Student: The target is a TPM domain-containing protein from Hymenobacter lapidarius.

Target sequence: MMGLARRSGGDPLQHDPRILATLMQSLEASLQDVKRVLVYVCDQSDGKQEYRHKLFGLWFQRHNAGRFVRHVVAAANGLYASVIYSKNNPFTSELEDSLPELTNKINQ

Starting nanobody, numbered sequentially along the chain like the target: QVQLVESGGGLVQAGGSLRLSCAASGRTRSISEMGWFRQAPGKEREFVAAINLWVPNTYYADSVKGRFTISRDNAKNTVYLQMNSLKPEDTAVYYCAASRQSPYYLREGDIDYWGQGTQVTVSS

Computed backbone of the complex, before any changes:
């Protein structure tokens, strides 16, 4: 991605490494409470939510270091969302058991 | 826990097709993604294809893209790998794999459950 600095308009993939770092910091701060569950919904306002979803997924996988669990719960019809929580969340089994119904409800 | 059982392997001539199946049993609601890895003699196990069980996401290794198709039947807790235009270099033991998470790429470090493997041999 370093070659993208030569483009005058900027590549969406390179658009916001600092925004992704800020998102990760916010996730880390929120999930210091190991009981918390976050729902991350990609911003849809500019029509780039699918791209943001893929970029976030790649960035999360690279930087997570095994601390947090992520489930994709929406990835169609313009809606892209993930559920994220600490691997030490005491409700992990209940969360896993509920994901099929949650995913179905979210995607209707 | 979760058990994964592969079937459908065998001997096929180059250019032929095979369909692998992987049936999951046990606590299957905990699985978010399933996929296939393969290991040829003397080589490291490598990623082939993955599918998310709840959203329409699929991923393929470049070496199989366009020839292999992964699909799922959630009612049967089963994932399929349709392998077309097979080549001798596709000869390997194929392992079903499952993850409790939705990684961007399914890697060996993301796998919580493995099958025992099924042999695919492609003769020239």
């Amino acid at each position: 991605m370093m070659g993208l600095a030569r483009r005058s308009g900027g590549d969406p993939l390179q658009h916001d490494p600092r925004i992704l770092a800020t998102l990760m910091q916010s996730l880390e701060a929120s999930l210091q409470d190991v009981k918390r569950v976050l729902v991350y919904v990609c911003d849809q306002s500019d029509g780039k939510q699918e791209y943001r979803h893929k970029l976030f997924g790649l960035w999360f996988q690279r930087h997570n270091a095994g601390r947090f669990v992520r489930h994709v719960v929406a990835a169609a019809n313009g809606l892209y969302a993930s559920v994220i929580y600490s691997k030490n969340n005491p409700f992990t089994s209940e969360l896993e058991d509920s994901l099929p119904e949650l995913t179905n409800k979210i995607n209707q | 826990q979760v058990q994964l059982v592969e079937s459908g392997g065998g001997l096929v001539q180059a250019g032929g097709s095979l369909r692998l199946s992987c049936a999951a049993s046990g606590r299957t609601r905990s699985i978010s993604e399933m996929g296939w890895f393969r290991q040829a003699p003397g080589k490291e196990r490598e990623f082939v294809a993955a599918i998310n069980l709840w959203v329409p996401n699929t991923y393929y290794a470049d070496s199989v893209k366009g020839r292999f198709t992964i699909s799922r039947d959630n009612a049967k807790n089963t994932v399929y790998l349709q392998m077309n235009s097979l080549k001798p270099e596709d000869t390997a033991v194929y392992y079903c794999a499952a993850s409790r998470q939705s990684p961007y790429y399914l890697r060996e470090g993301d796998i919580d459950y493995w099958g025992q493997g099924t042999q695919v041999t492609v003769s020239s």

Tutor: All the structures and binding effects here are computed by a model, and none is an experimental finding.

Student: What does S102R do in the binder's CDR3?

Tutor: Computed binding goes down sharply, so the starting design remains our reference. S102 lies against target H71 and V72, hydrogen bonding through its backbone to R70 and also to the backbone of V72. With arginine, the model cannot place the binder reliably. A long, charged side chain may not fit so close to this strand.

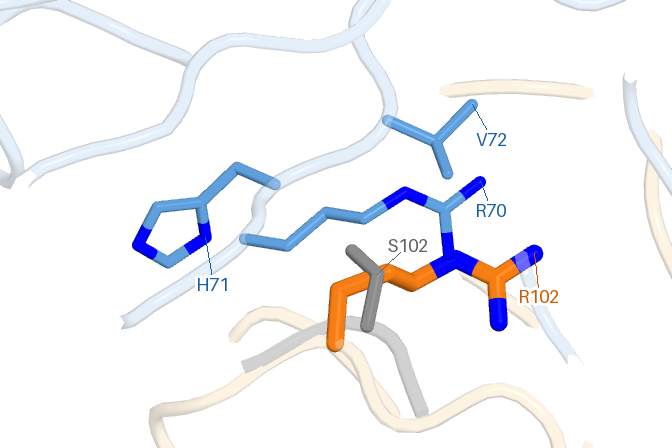
Binder mutation S102R beside target R70, H71 and V72, with the old side chain gray, the new one orange and target residues blue. Throughout, dashed lines are the polar contacts of just the one model drawn; the text counts only contacts that most of the models share.

Student: And S32H, in CDR1?

Tutor: That mutant is much less likely to bind, by the model. Like serine, histidine hydrogen bonds to target H71, and it adds contact with that ring and target P100. Binder R29 gains contact with target D97, but binder R27 loses its bond to the target's S93 backbone. The larger residue may shift the loop.

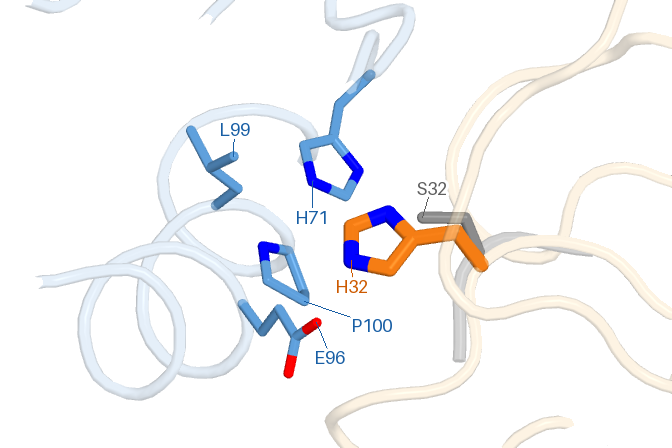
Binder mutation S32H with target H71, E96, L99 and P100.

Student: How does Y104R in CDR3 fare?

Tutor: Computed binding goes down. The tyrosine rests on K54, G57 and L58 of a target helix, while its backbone bonds to Q61. Arginine keeps all but the K54 contact, and binder R100 loses its backbone bond to target H71. An aromatic ring probably suits this surface better than a positive charge near a lysine.

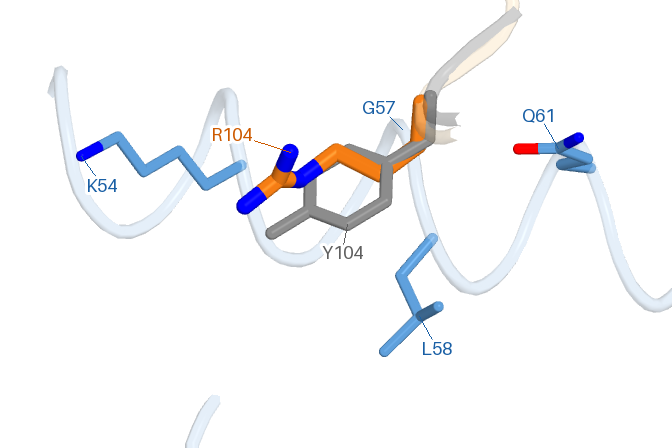
Binder mutation Y104R with target K54, G57, L58 and Q61.

Student: What about removing the side chain at binder position 102, with S102G?

Tutor: The model finds binding far less likely. Serine's contacts along target R70 to V72 give way to an uncertain placement of the binder. Bulk cannot be the problem here. Glycine lacks the hydroxyl and makes the backbone more flexible, and either could weaken the pairing with the strand.

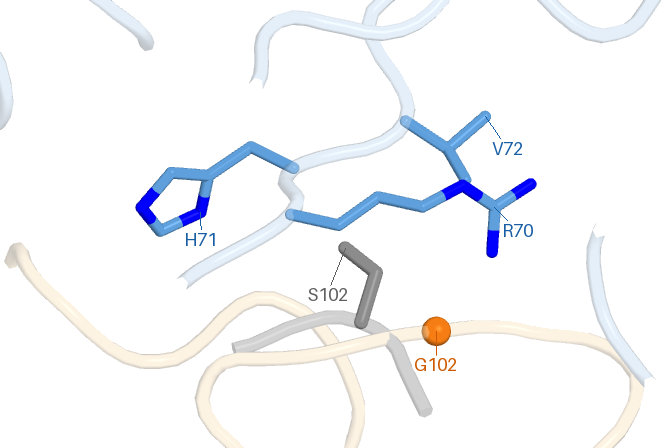
Binder mutation S102G with target R70, H71 and V72.

Student: What happens with R107F, also in CDR3?

Tutor: This lowers computed binding. Phenylalanine touches target Q61 just as arginine does, but the hydrogen bond between binder S32 and target H71 disappears. That distant loss may matter, though the local contacts do not explain it.

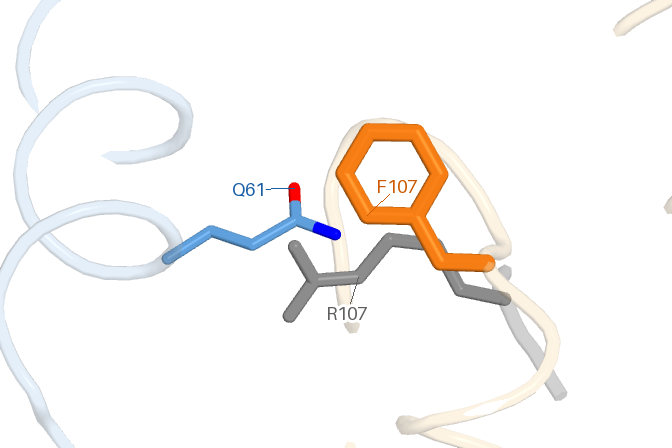
Binder mutation R107F with target Q61.

Student: Suppose CDR1 takes S30Y?

Tutor: The predicted chance of binding falls steeply. The serine sits against E96 on a target helix, and with tyrosine there is no dependable picture of the complex. There may be too little room for a large ring beside that glutamate.

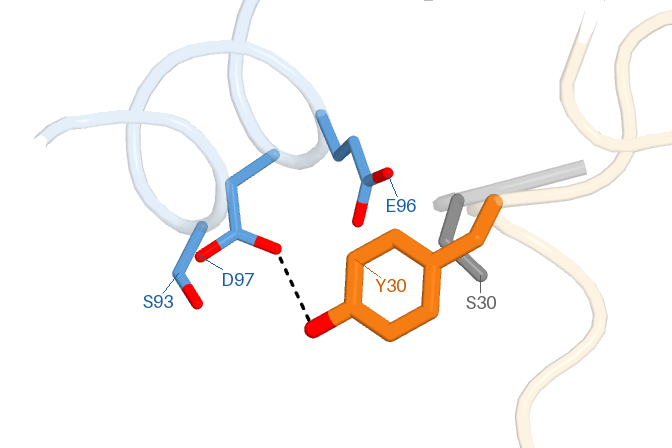
Binder mutation S30Y with target S93, E96 and D97.

Student: And a tyrosine in CDR3, Q101Y?

Tutor: By the model, this mutant is much less likely to bind. The glutamine touches target V69 and lies between binder R100 and S102, whose backbones both bond to the target strand. With tyrosine, the binder's position becomes uncertain. A rigid ring might disturb that close approach.

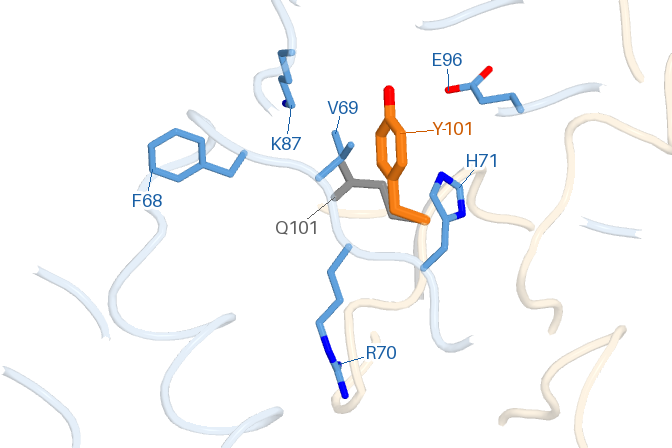
Binder mutation Q101Y with target F68, V69, R70, H71, K87 and E96.

Student: What does N52L do in CDR2?

Tutor: Computed binding stays about level, and the reference keeps its asparagine. N52 only grazes target V72, whereas leucine settles against it, and binder R29 gains contact with target D97. Leucine against valine is a reasonable hydrophobic match, but the extra contact brings no clear predicted benefit.

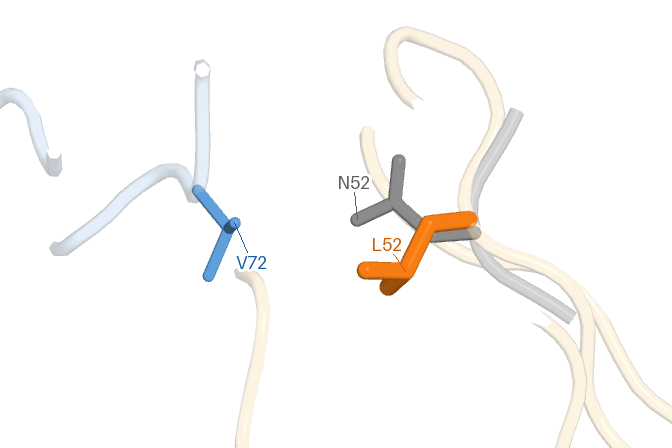
Binder mutation N52L with target V72.

Student: How about R27Q, in CDR1?

Tutor: There is a large drop in computed binding. R27 forms salt bridges with target E96 and D97 and hydrogen bonds to the backbone of S93. With glutamine, the model settles on no reliable arrangement. Glutamine can donate hydrogen bonds, but it is shorter and neutral, so this acidic patch probably needs arginine's charge or reach.

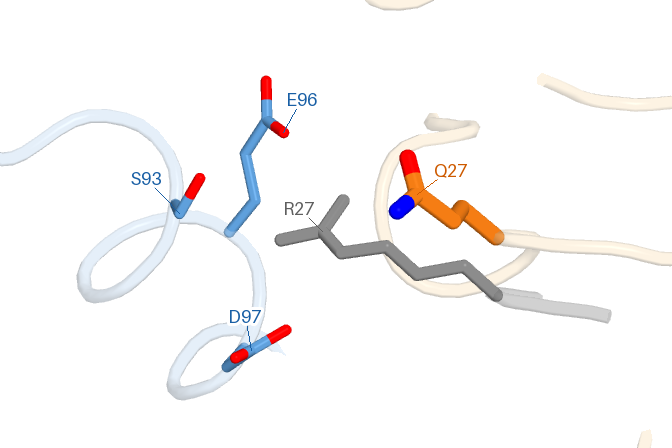
Binder mutation R27Q with target S93, E96 and D97.

Student: What if binder position 32 gets smaller, with S32A?

Tutor: Binding becomes far less likely in the model. Alanine cannot make serine's hydrogen bond and scarcely reaches target H71. CDR2 contacts change too: binder W54 picks up target H71 and L99, while binder P56 leaves target A76. Together with the histidine result, this suggests that both the bond and a small size matter.

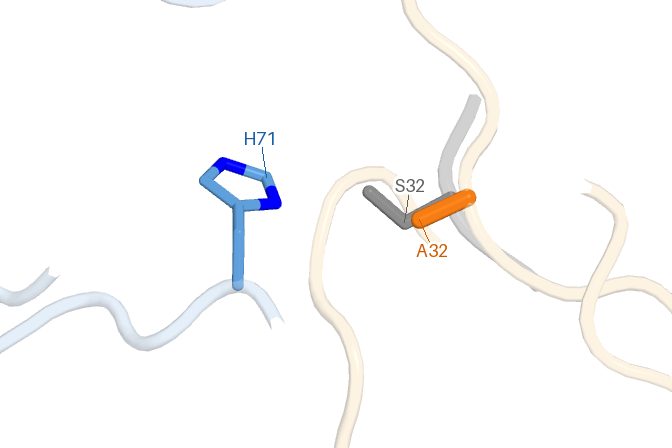
Binder mutation S32A with target H71.

Student: What comes of Y105Q, in CDR3?

Tutor: Computed binding goes up, and this mutant becomes the reference. The tyrosine leans on target L58 and bonds through its backbone to Q61. Glutamine keeps the backbone bond but gives up L58, and binder R107 loses contact with target Q61. Those losses do not explain the gain, though they suggest the ring is dispensable.

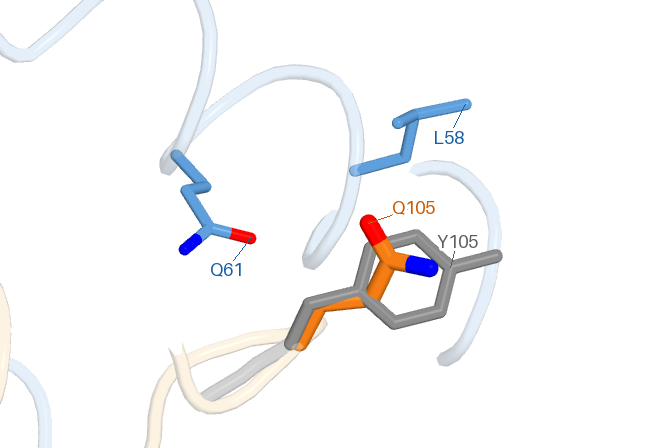
Binder mutation Y105Q with target L58 and Q61.

Student: With Q105 in place, what does W54L do in CDR2?

Tutor: The mutant is more likely to bind, by the model, so the reference now carries both Y105Q and W54L. Tryptophan lies against P100 and T103 on a target helix, whereas leucine lies against L99 and P100. Binder P56 loses contact with target A76. The smaller aliphatic side chain may fit this hydrophobic spot more comfortably.

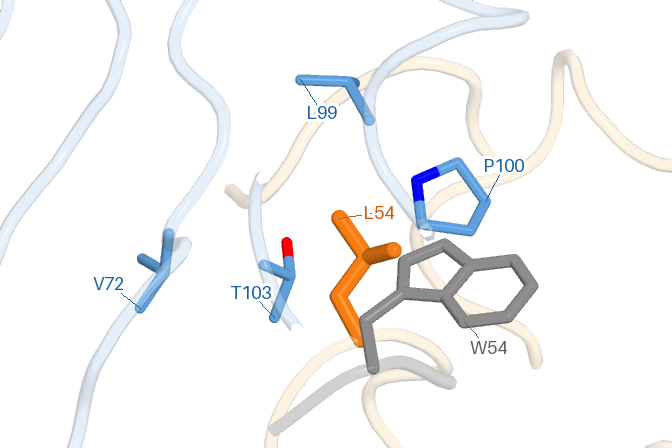
Binder mutation W54L with target V72, L99, P100 and T103.

Student: And leucine in CDR1, S32L?

Tutor: Against the new reference, computed binding goes down a long way. Serine's hydrogen bond to target H71 is something leucine cannot supply, and the binder no longer has a trustworthy placement. Added bulk and lost polarity could both contribute.

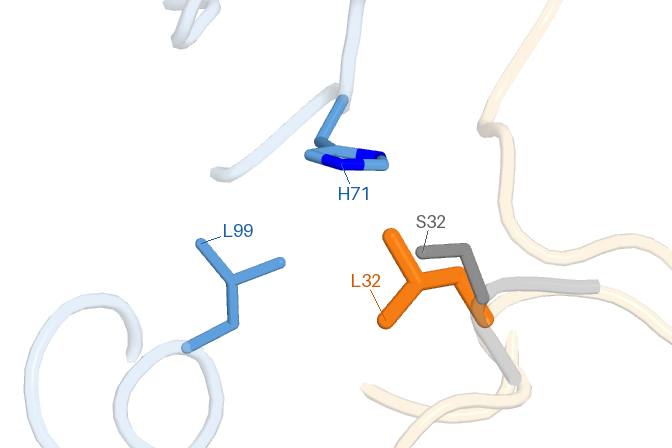
Binder mutation S32L with target H71 and L99.

Student: Tyrosine has a hydroxyl. How does S32Y do?

Tutor: It leaves the binder much less likely to bind, according to the model. Tyrosine touches target H71, E96 and L99, and hydrogen bonds to the E96 backbone instead of H71. Meanwhile, binder R27 loses its hold on target S93 and its salt bridge with E96. As with histidine, a ring here seems to gain contacts at the expense of R27.

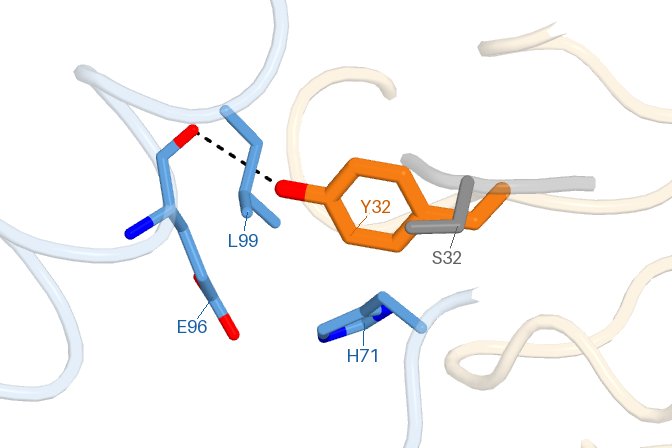
Binder mutation S32Y with target H71, E96 and L99.

Student: Back in CDR3, what about S102M?

Tutor: Computed binding falls heavily. Where serine fits against target R70 to V72, methionine leaves the model unsure how the proteins meet. It is uncharged, so its length or its missing hydroxyl is the more likely cause.

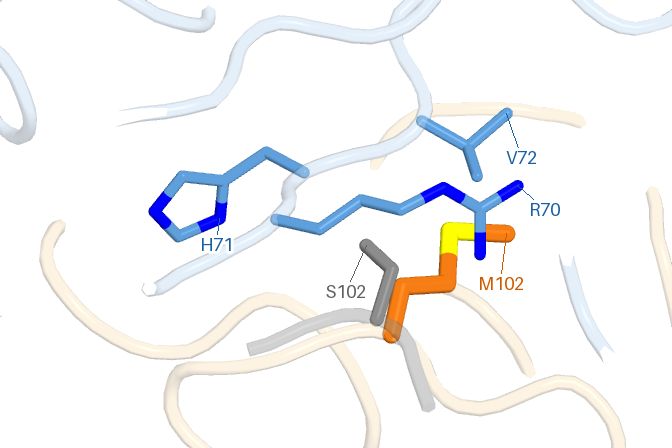
Binder mutation S102M with target R70, H71 and V72.

Student: And S102A, which is close to serine in size?

Tutor: The model rates it far less likely to bind. Alanine keeps the backbone bonds to target R70 and still touches V72, but loses the H71 contact and the bond to the V72 backbone. At target Q61, binder R107 regains contact while binder Y104 loses its packing. All the replacements tried here lack serine's hydroxyl, and alanine points most directly to its importance.

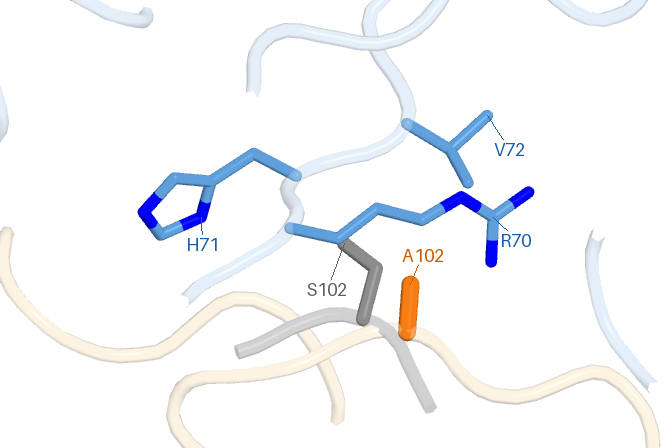
Binder mutation S102A with target R70, H71 and V72.

Student: What is the effect of D110W, in CDR3?

Tutor: Computed binding goes down. Aspartate hydrogen bonds to target Q61, while tryptophan merely rests against it. Binder Q101 gains a bond to the target's R70 backbone, but binder R100 loses its backbone bond to H71. The Q61 amide probably favors a polar partner, and the large ring may also shift CDR3.

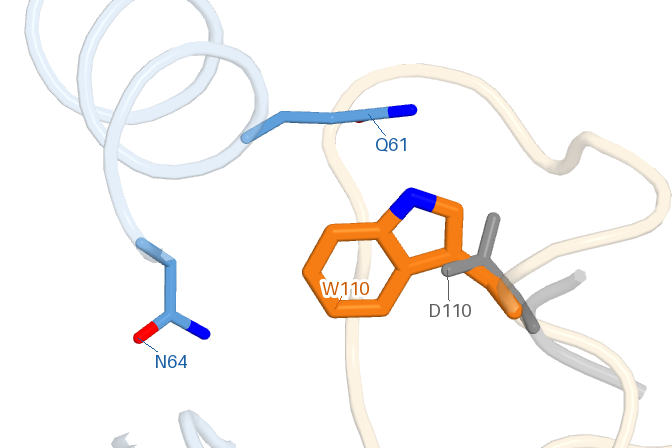
Binder mutation D110W with target Q61 and N64.

Student: How does R29K in CDR1 compare?

Tutor: Computed binding is essentially unchanged, and the reference keeps arginine. R29 hydrogen bonds to the backbone of target D97 and touches D97 and P100. Lysine retains only the D97 contact, while binder R107 regains contact with target Q61. The lost bond seems dispensable, although this swap leaves the need for a positive charge untested.

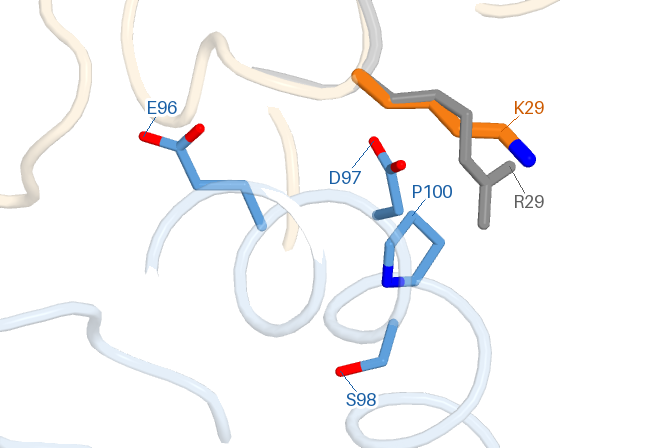
Binder mutation R29K with target E96, D97, S98 and P100.

Student: And R27M, in the same loop?

Tutor: It makes binding much less likely, by the model. Arginine engages target S93, E96 and D97, whereas methionine makes no lasting contact with the target. Binder R100 also loses its backbone bond to target H71. Neither polar glutamine nor hydrophobic methionine substitutes, which suggests that the salt bridges anchor this loop.

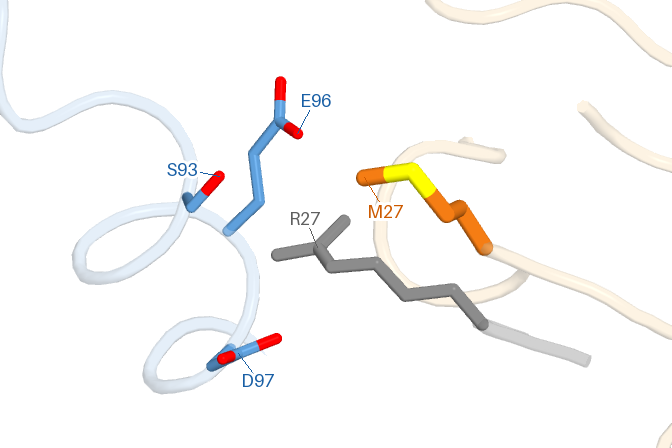
Binder mutation R27M with target S93, E96 and D97.

Student: Which design comes out best overall?

Tutor: The one carrying Y105Q and W54L. It is far more likely to bind than the starting nanobody, by the model, and its interface is predicted with confidence.

Final sequence: QVQLVESGGGLVQAGGSLRLSCAASGRTRSISEMGWFRQAPGKEREFVAAINLLVPNTYYADSVKGRFTISRDNAKNTVYLQMNSLKPEDTAVYYCAASRQSPYQLREGDIDYWGQGTQVTVSS

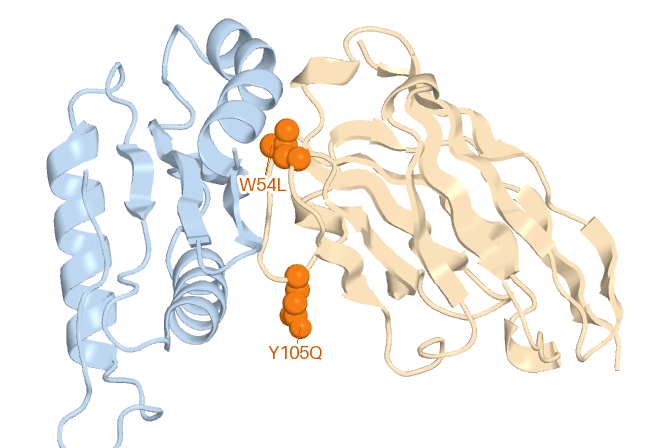
The whole final complex, with the target pale blue, the binder pale orange and the side chains that differ from the start as orange spheres.

Student: So what does this target want from a binder?

Tutor: The predictions favor small, polar side chains close to the target strand around H71. Binder S102 pairs with R70 to V72 and binder S32 bonds to H71, and every replacement tried at either position, larger or smaller, sharply lowers computed binding.

At the target's acidic E96 and D97, they favor arginine at binder position 27. Binder R100 also forms a salt bridge with E96, though it is never varied. Binder position 29 accepts arginine or lysine.

For hydrophobic contact, the model prefers leucine to tryptophan at binder position 54, against target L99 and P100. The untested binder V55 covers target V72 to A75. Along the target helix from K54 to Q61, it favors tyrosine over arginine at binder position 104, glutamine over tyrosine at 105, and a hydrogen-bonding aspartate at 110.

The predictions argue against neutral residues at binder position 27, and against the aromatic rings tried at 30, 32, 101, 107 and 110. Extra contact is not enough by itself, especially when it comes with the loss of existing hydrogen bonds or salt bridges.